Mutating a minibinder against a DNA protection protein

The target is a DNA starvation/stationary phase protection protein from Erysipelotrichales, possibly one domain of it.

Target sequence: MNPYQDLTSYLKIVYQNLGTLHHNLVGKSFFVIHPLLGEWYNEIGEMTDDLIERGIPLGFAEPSIKDAVLAYTNDLLGVENRECEDTIILAKDNFINIIEKMTTAKDGLPVDVQNKIDEYIYYLRKEADYKMGQYLGGMKNTATVDIDDD

Starting binder: GPEEREAAIEASMERQDAEFREVMEGKPPEAQEAYEQVEALTDKLKNGEEPDEADRRAAQEALKVLQGMPKEERKKLKDSLLVVHFLIAEPN

Predicted complex (target, then binder):
Amino acid sequence: MNPYQDLTSYLKIVYQNLGTLHHNLVGKSFFVIHPLLGEWYNEIGEMTDDLIERGIPLGFAEPSIKDAVLAYTNDLLGVENRECEDTIILAKDNFINIIEKMTTAKDGLPVDVQNKIDEYIYYLRKEADYKMGQYLGGMKNTATVDIDDD
Amino acid sequence: GPEEREAAIEASMERQDAEFREVMEGKPPEAQEAYEQVEALTDKLKNGEEPDEADRRAAQEALKVLQGMPKEERKKLKDSLLVVHFLIAEPN
């Protein structure tokens, strides 16, 4: 799978993972994080559609959901109730992985596609590094950003 | 199903609230005020109300108290800490 199709395959996986996180969230933070997961879910869906559509004239066929799942079986989240910390850690990890794949995929693309990918990277970094990082730091009272130490 | 999902959310919230009340038992009045502020803010968000400047100030006051608590007690309050941090976060 080339880097462009690898990216769009992974975006399909993250789209499913955000849906899983959105549907499995429990706890007092539900009323804060549940709508935010909905926003993230919608943004990832829009990026996926946009990049698939831009890729077709470039010769990058849309990857099937079957091929995406086969490539990323171990990245799909299981169904289980999760409180806010585990939810945000998983969402952040997914966004960081997208940024890495976008960085790899943008090389050699037309300048208009590269610019769009840079817009998406900016959004994802702002949500993952600043917003989610701030929430994780606040929950631990600056103790750690890792899940196994407090 | 949908009924099991709603019950799981409510059970988790009840457990967290019971832990919050247990942590606050016997604490000075400022800790009781922080608990009440967090509960009021949570209820406002549950009702779909937009936070205002007074809500952000209340969250900041509650945060000062909650951050001063022992580490083991703060572990029991992670969702409540997130609620207050969300309310004081500024968009960029």

All structures and binding changes here are computed predictions, unconfirmed by measurement.

The 92-residue binder lays helix 1 along the target's V26–K28 loop. Binder R5 hydrogen-bonds to target backbone, S12, R15 and Q16 engage target E83, and D17 and E39 form salt bridges with target K28. On binder helix 4, L81, L82 and F86 cover a hydrophobic patch that includes target V32, I33, Y135 and M139. Each variant is made from and compared with the reference, the best design so far, initially this one.

What is the net effect on binding of M13Y with L45F?

Prediction: A large gain. Binder Y13, in helix 1, keeps methionine's contacts with target G27, K28 and F31. In helix 2, F45 rests against target F31 and V32, which leucine only grazed. The rings plausibly cover this hydrophobic surface better, offsetting lost backbone hydrogen bonds from binder R5 and D79, though neither mutation is tested alone. This variant becomes the reference.

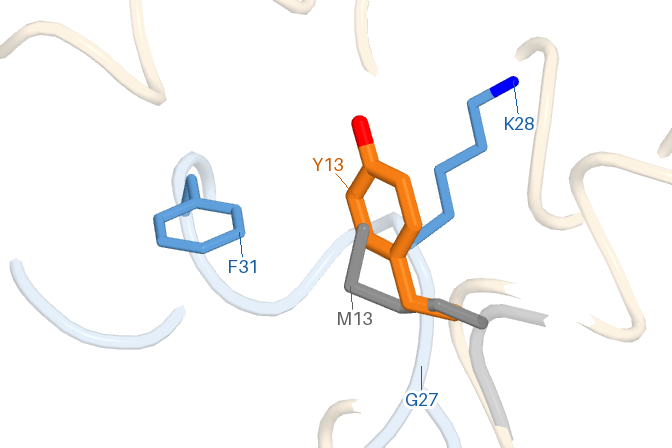
M13Y beside target G27, K28 and F31, with the old side chain gray, the new one orange and target residues blue. Dashes in these pictures mark polar contacts in a single prediction; only those that persist from model to model count as bonds in the text.

What's the binding outcome of E22A with A89T?

Prediction: A reduction. Binder position 22, in helix 1, has no lasting target contact either way. In helix 4, A89 sits against target Q134 and Y135, whereas T89 only brushes Y130 and K131. The branched threonine may fit poorly in this pose. The reference stays.

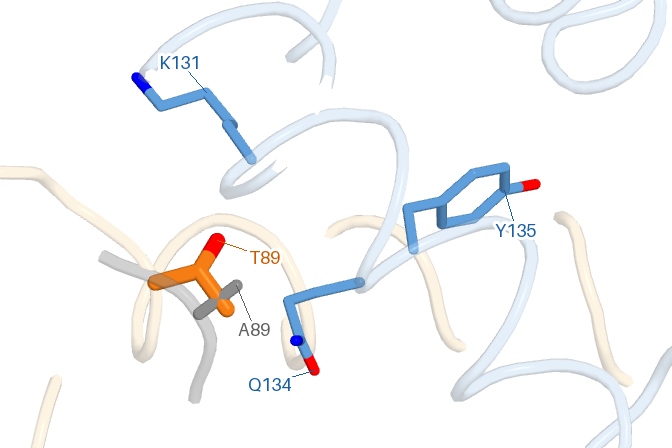
A89T with target K131, Q134 and Y135.

True or false: with R5I and I9L, the binder no longer binds as well as the reference.

Prediction: True, it binds far less well, and no reliable pose emerges. In the reference's helix 1, R5 hydrogen-bonds to the backbone of target H23 and L25, while I9 touches target F30. Isoleucine's side chain cannot donate hydrogen bonds, a likely cost, although I9L may contribute. Both are dropped.

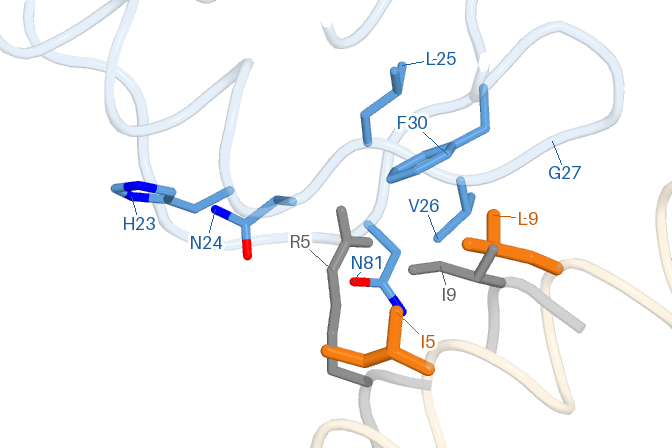
R5I and I9L near target H23–G27, F30 and N81.

Briefly: I9R plus S12P, and binding?

Prediction: Greatly impaired. In binder helix 1, R9 gives up isoleucine's contact with target F30. P12 still meets target V26 but loses serine's hydrogen bonds to G27 and E83, and binder R5 also lets go. Proline lacks a hydroxyl and tends to distort helices, which could explain the spreading damage. Neither mutation is kept.

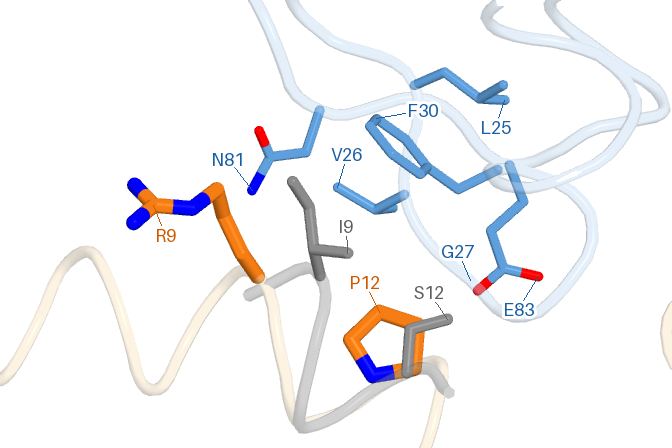
S12P and I9R near target V26, G27, F30 and E83.

Before ordering the I9E, E90G variant, should we expect better or worse binding than the reference?

Prediction: Much worse. Binder E9 loses the contact with target F30, the pose moves, and binder S12 parts from target V26 and G27. Loop residue E90 only grazed target K131 and Y135, so its replacement removes little direct contact. A charge at the nonpolar position 9 seems the likelier problem. The reference stands.

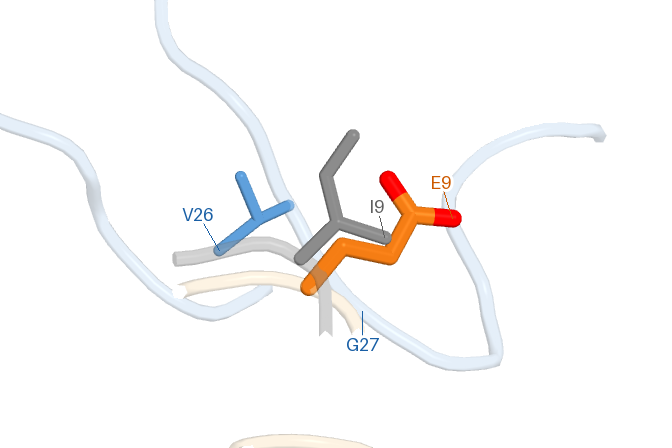
I9E near target V26 and G27, with the old binder laid onto the new pose.

Is binding worse or better with S12E and F20L?

Prediction: Far worse, with no dependable pose. Both sit in binder helix 1, where F20 scarcely reaches target K28. S12 donates a hydrogen bond to target E83, so glutamate would put a longer, like-charged side chain beside that acid. Repulsion is plausible, though losing F20 could also disturb the binder's fold. Both are discarded.

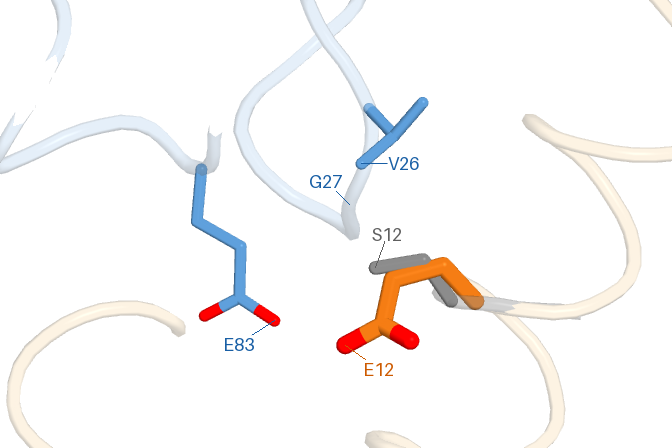
S12E with target V26, G27 and E83.

What is the net effect on binding of F45L with K46L?

Prediction: A large loss, and the complex cannot be modelled confidently. In the reference's helix 2, F45 covers target F31 and V32, and K46 lies against F31. Leucine offers neither the broad ring nor lysine's reach, so F31 may be left poorly covered. The reference is unchanged.

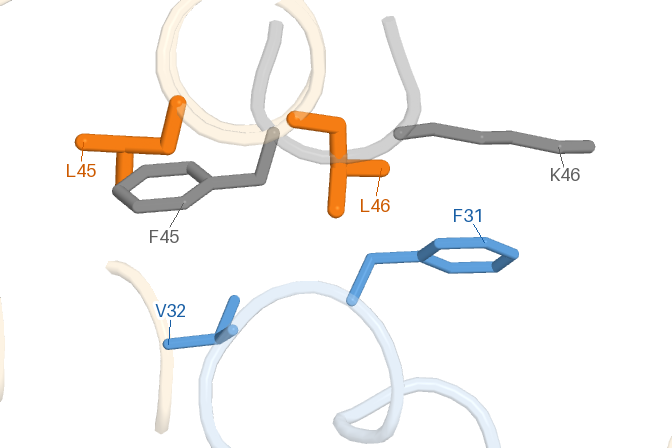
F45L and K46L by target F31 and V32, with the variant laid onto the earlier pose.

What happens to binding with Y13M and Q16V?

Prediction: A steep reduction, without a trustworthy pose. Binder Q16, in helix 1, hydrogen-bonds to both the backbone of target K28 and target E83, which valine's side chain cannot do. Since the starting design docks with M13, the missing glutamine is the stronger suspect. Neither carries forward.

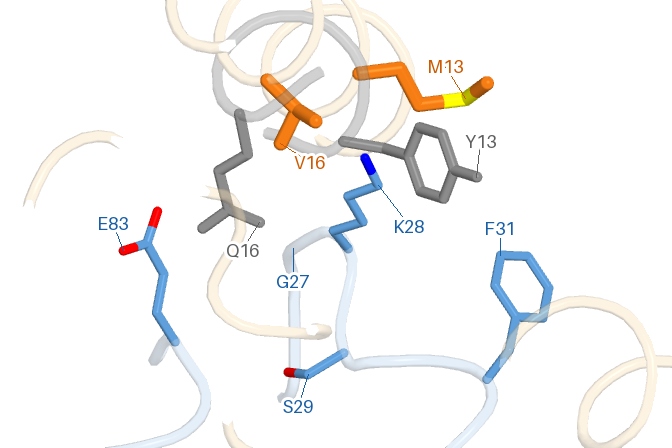
Q16V and Y13M near target G27–S29, F31 and E83, with the variant laid onto the earlier pose.

True or false: with I9L and Y13M, the binder binds less well than the reference.

Prediction: True, binding falls. Binder L9 keeps target F30 and adds V26 and G27, while M13 touches the same residues as tyrosine. However, the pose shifts: binder D79 gains hydrogen bonds, but S12 loses its bond to target E83, and L82 leaves target S29 and I33. Side-chain shape may matter for seating helix 1. Because L9 still docks here, R5I looks more responsible for the earlier collapse. The reference stays.

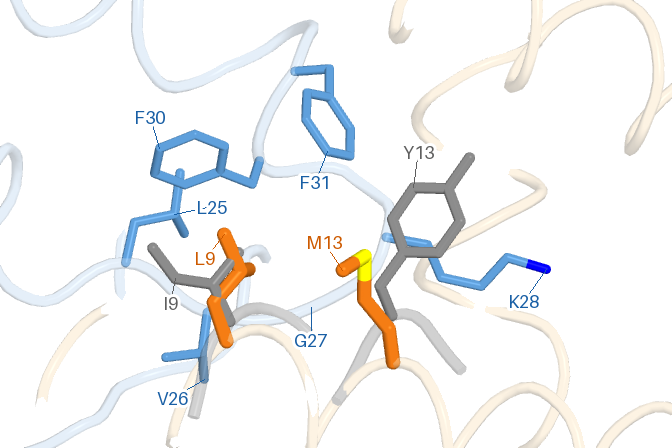
I9L and Y13M near target L25–K28, F30 and F31.

Briefly: R74I plus L82A, and binding?

Prediction: Improved, although both helix 4 positions lose contacts. Binder R74 hydrogen-bonds to the backbone of target T142 and V145, whereas I74 merely skims G138 and M139. A82 keeps target Y135 but gives up S29, I33 and C84. The binder resettles, with A89 leaving target Q134 and Y135, while helix 3 brings R56 to target I147 and Q60 to target A143. Smaller side chains may permit this new seating, but the credit cannot be divided. This variant becomes the reference.

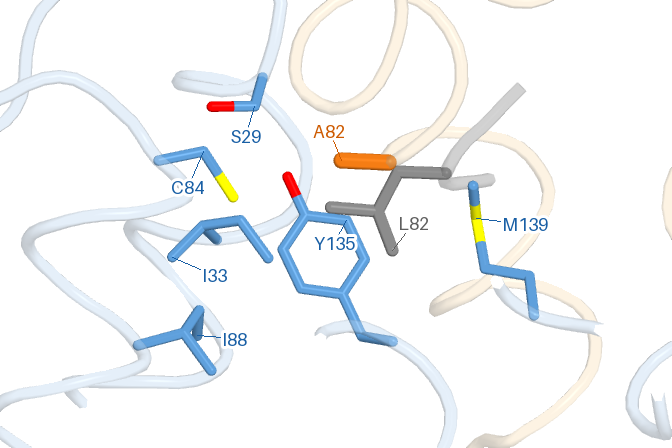
L82A with target S29, I33, C84, I88, Y135 and M139.

If we order the Y13F, A89L variant, should it bind better or worse than the reference?

Prediction: Much worse, and no convincing pose is found. Binder Y13 lies on target K28 and F31, and phenylalanine removes only its hydroxyl. Binder A89 just reaches target K131, where leucine might crowd the interface. The old contacts do not settle which matters. Both are set aside.

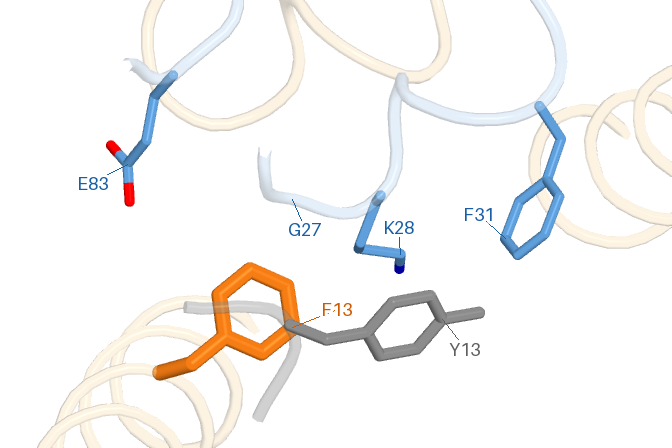
Y13F near target G27, K28, F31 and E83, with the variant laid onto the earlier pose.

Is binding worse or better with R56A and H85E?

Prediction: Worse. In binder helix 3, A56 loses arginine's contact with target I147. In helix 4, H85 hydrogen-bonds to target T142 and the K131 backbone while nestling among Q134, Y135 and M139, but E85 keeps only Y135. Binder Q60 also releases target A143 and V145. Glutamate probably cannot replace a ring that both packs and donates hydrogen bonds, though R56A may share the cost. The reference holds.

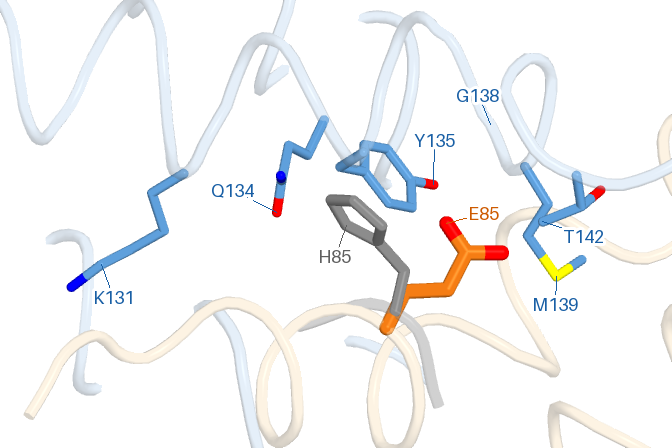
H85E with target K131, Q134, Y135, G138, M139 and T142.

What is the net effect on binding of M69L with A89T?

Prediction: A gain. Binder loop position 69 makes no persistent target contact as either residue. T89 now rests on target Y130, where alanine only grazed K131. A89T was part of a losing variant earlier, but the pose has since moved and alanine no longer has close contacts to lose. Threonine's value may therefore depend on the pose, although M69L could help indirectly. This variant becomes the reference.

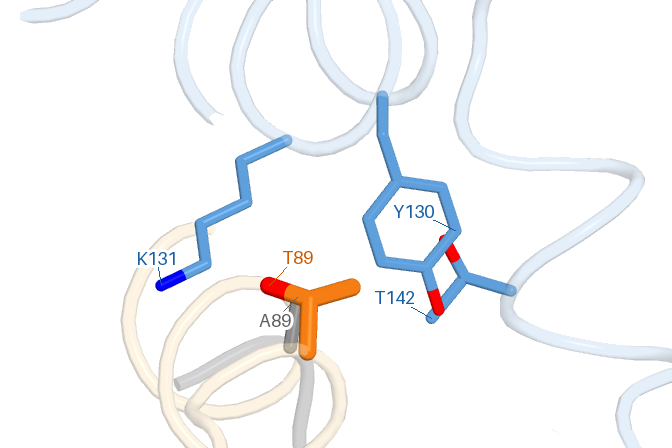
A89T with target Y130, K131 and T142.

What's the binding outcome of E3A with V84L?

Prediction: No meaningful shift. Binder positions 3, in helix 1, and 84, in helix 4, have no stable target contact before or after. Binder K78 picks up target L136 and binder S80 meets target K28, without evident benefit. The reference is retained.

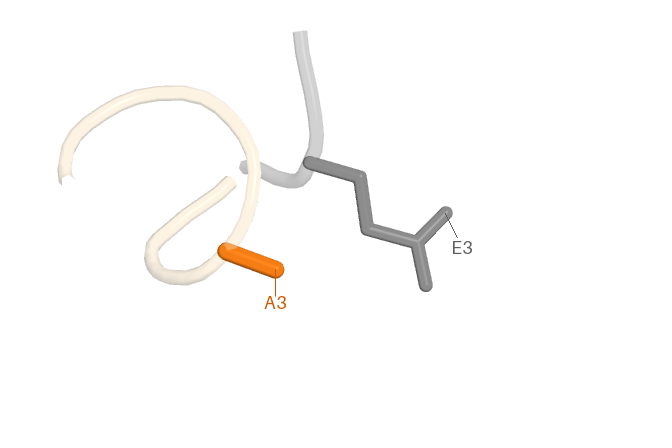
E3A, with no target residue close enough to draw.

True or false: with S12L and L81W, binding falls below that of the reference.

Prediction: True, by a wide margin, and the pose becomes unreliable. Leucine at binder position 12 cannot keep serine's hydrogen bond to target E83 and adds bulk beside V26. In helix 4, tryptophan may be too large where L81 meets target M139. Every replacement of S12 has accompanied a large predicted loss, though always with another mutation. Neither is kept.

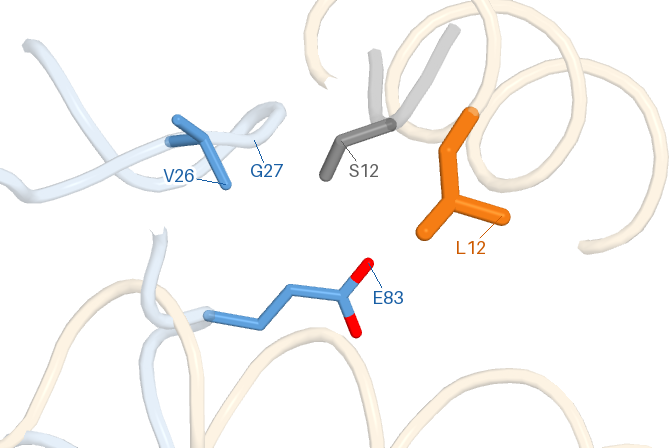
S12L by target V26, G27 and E83, with the variant laid onto the earlier pose.

Briefly: E3A plus E22A, and binding?

Prediction: Essentially no effect. Neither helix 1 position holds the target, as glutamate or alanine. Elsewhere, binder Q67 gains contacts with target G138 and K140, while binder E90 loses its salt bridge to target K131. This suggests that E22A was not behind the earlier loss with A89T. The reference stays.

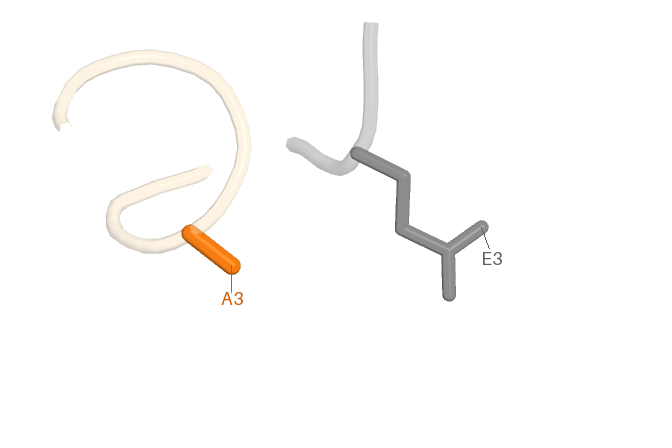
E3A, with the old binder laid onto the new pose and no target residue close enough to draw.

The best design overall carries M13Y, L45F, M69L, R74I, L82A and A89T. It has a confidently modelled interface and is predicted to bind far better than the start.

Final binder: GPEEREAAIEASYERQDAEFREVMEGKPPEAQEAYEQVEALTDKFKNGEEPDEADRRAAQEALKVLQGLPKEEIKKLKDSLAVVHFLITEPN

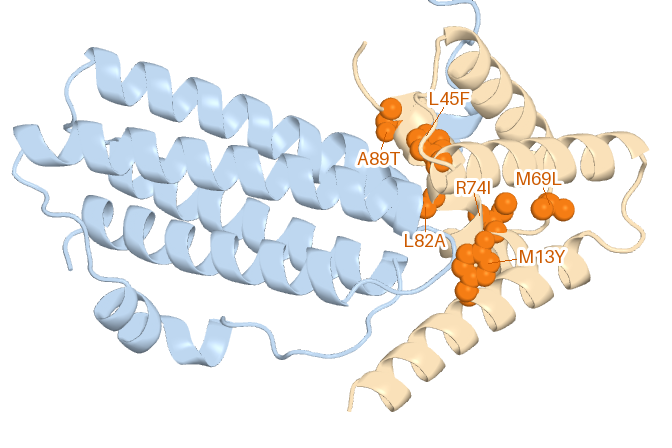
The final complex, with the target pale blue, the binder pale orange and side chains that differ from the start as orange spheres.

Since mutations come in pairs, the preferences at single positions are inferences. Along the target's H23–K28 stretch and E83, the predictions favor polar partners: binder R5 for the backbone, a small hydrogen-bonding S12, and R15 and Q16 for E83, with acidic D17 and E39 facing K28. They favor isoleucine at binder position 9, and aromatic Y13 and F45 alongside K46 over target F31 and V32.

Around target Y135 and M139, they favor binder L81, a small A82, the hydrogen-bonding ring of H85 and an aromatic F86, with T89 reaching target Y130 in the final pose. Binder positions 3, 22 and 84 appear tolerant. The predictions argue against charge at binder position 9, proline, acid or bulk at 12, nonpolar replacements at 5 and 16, glutamate at 85 and, less certainly, larger side chains at 81 and 89.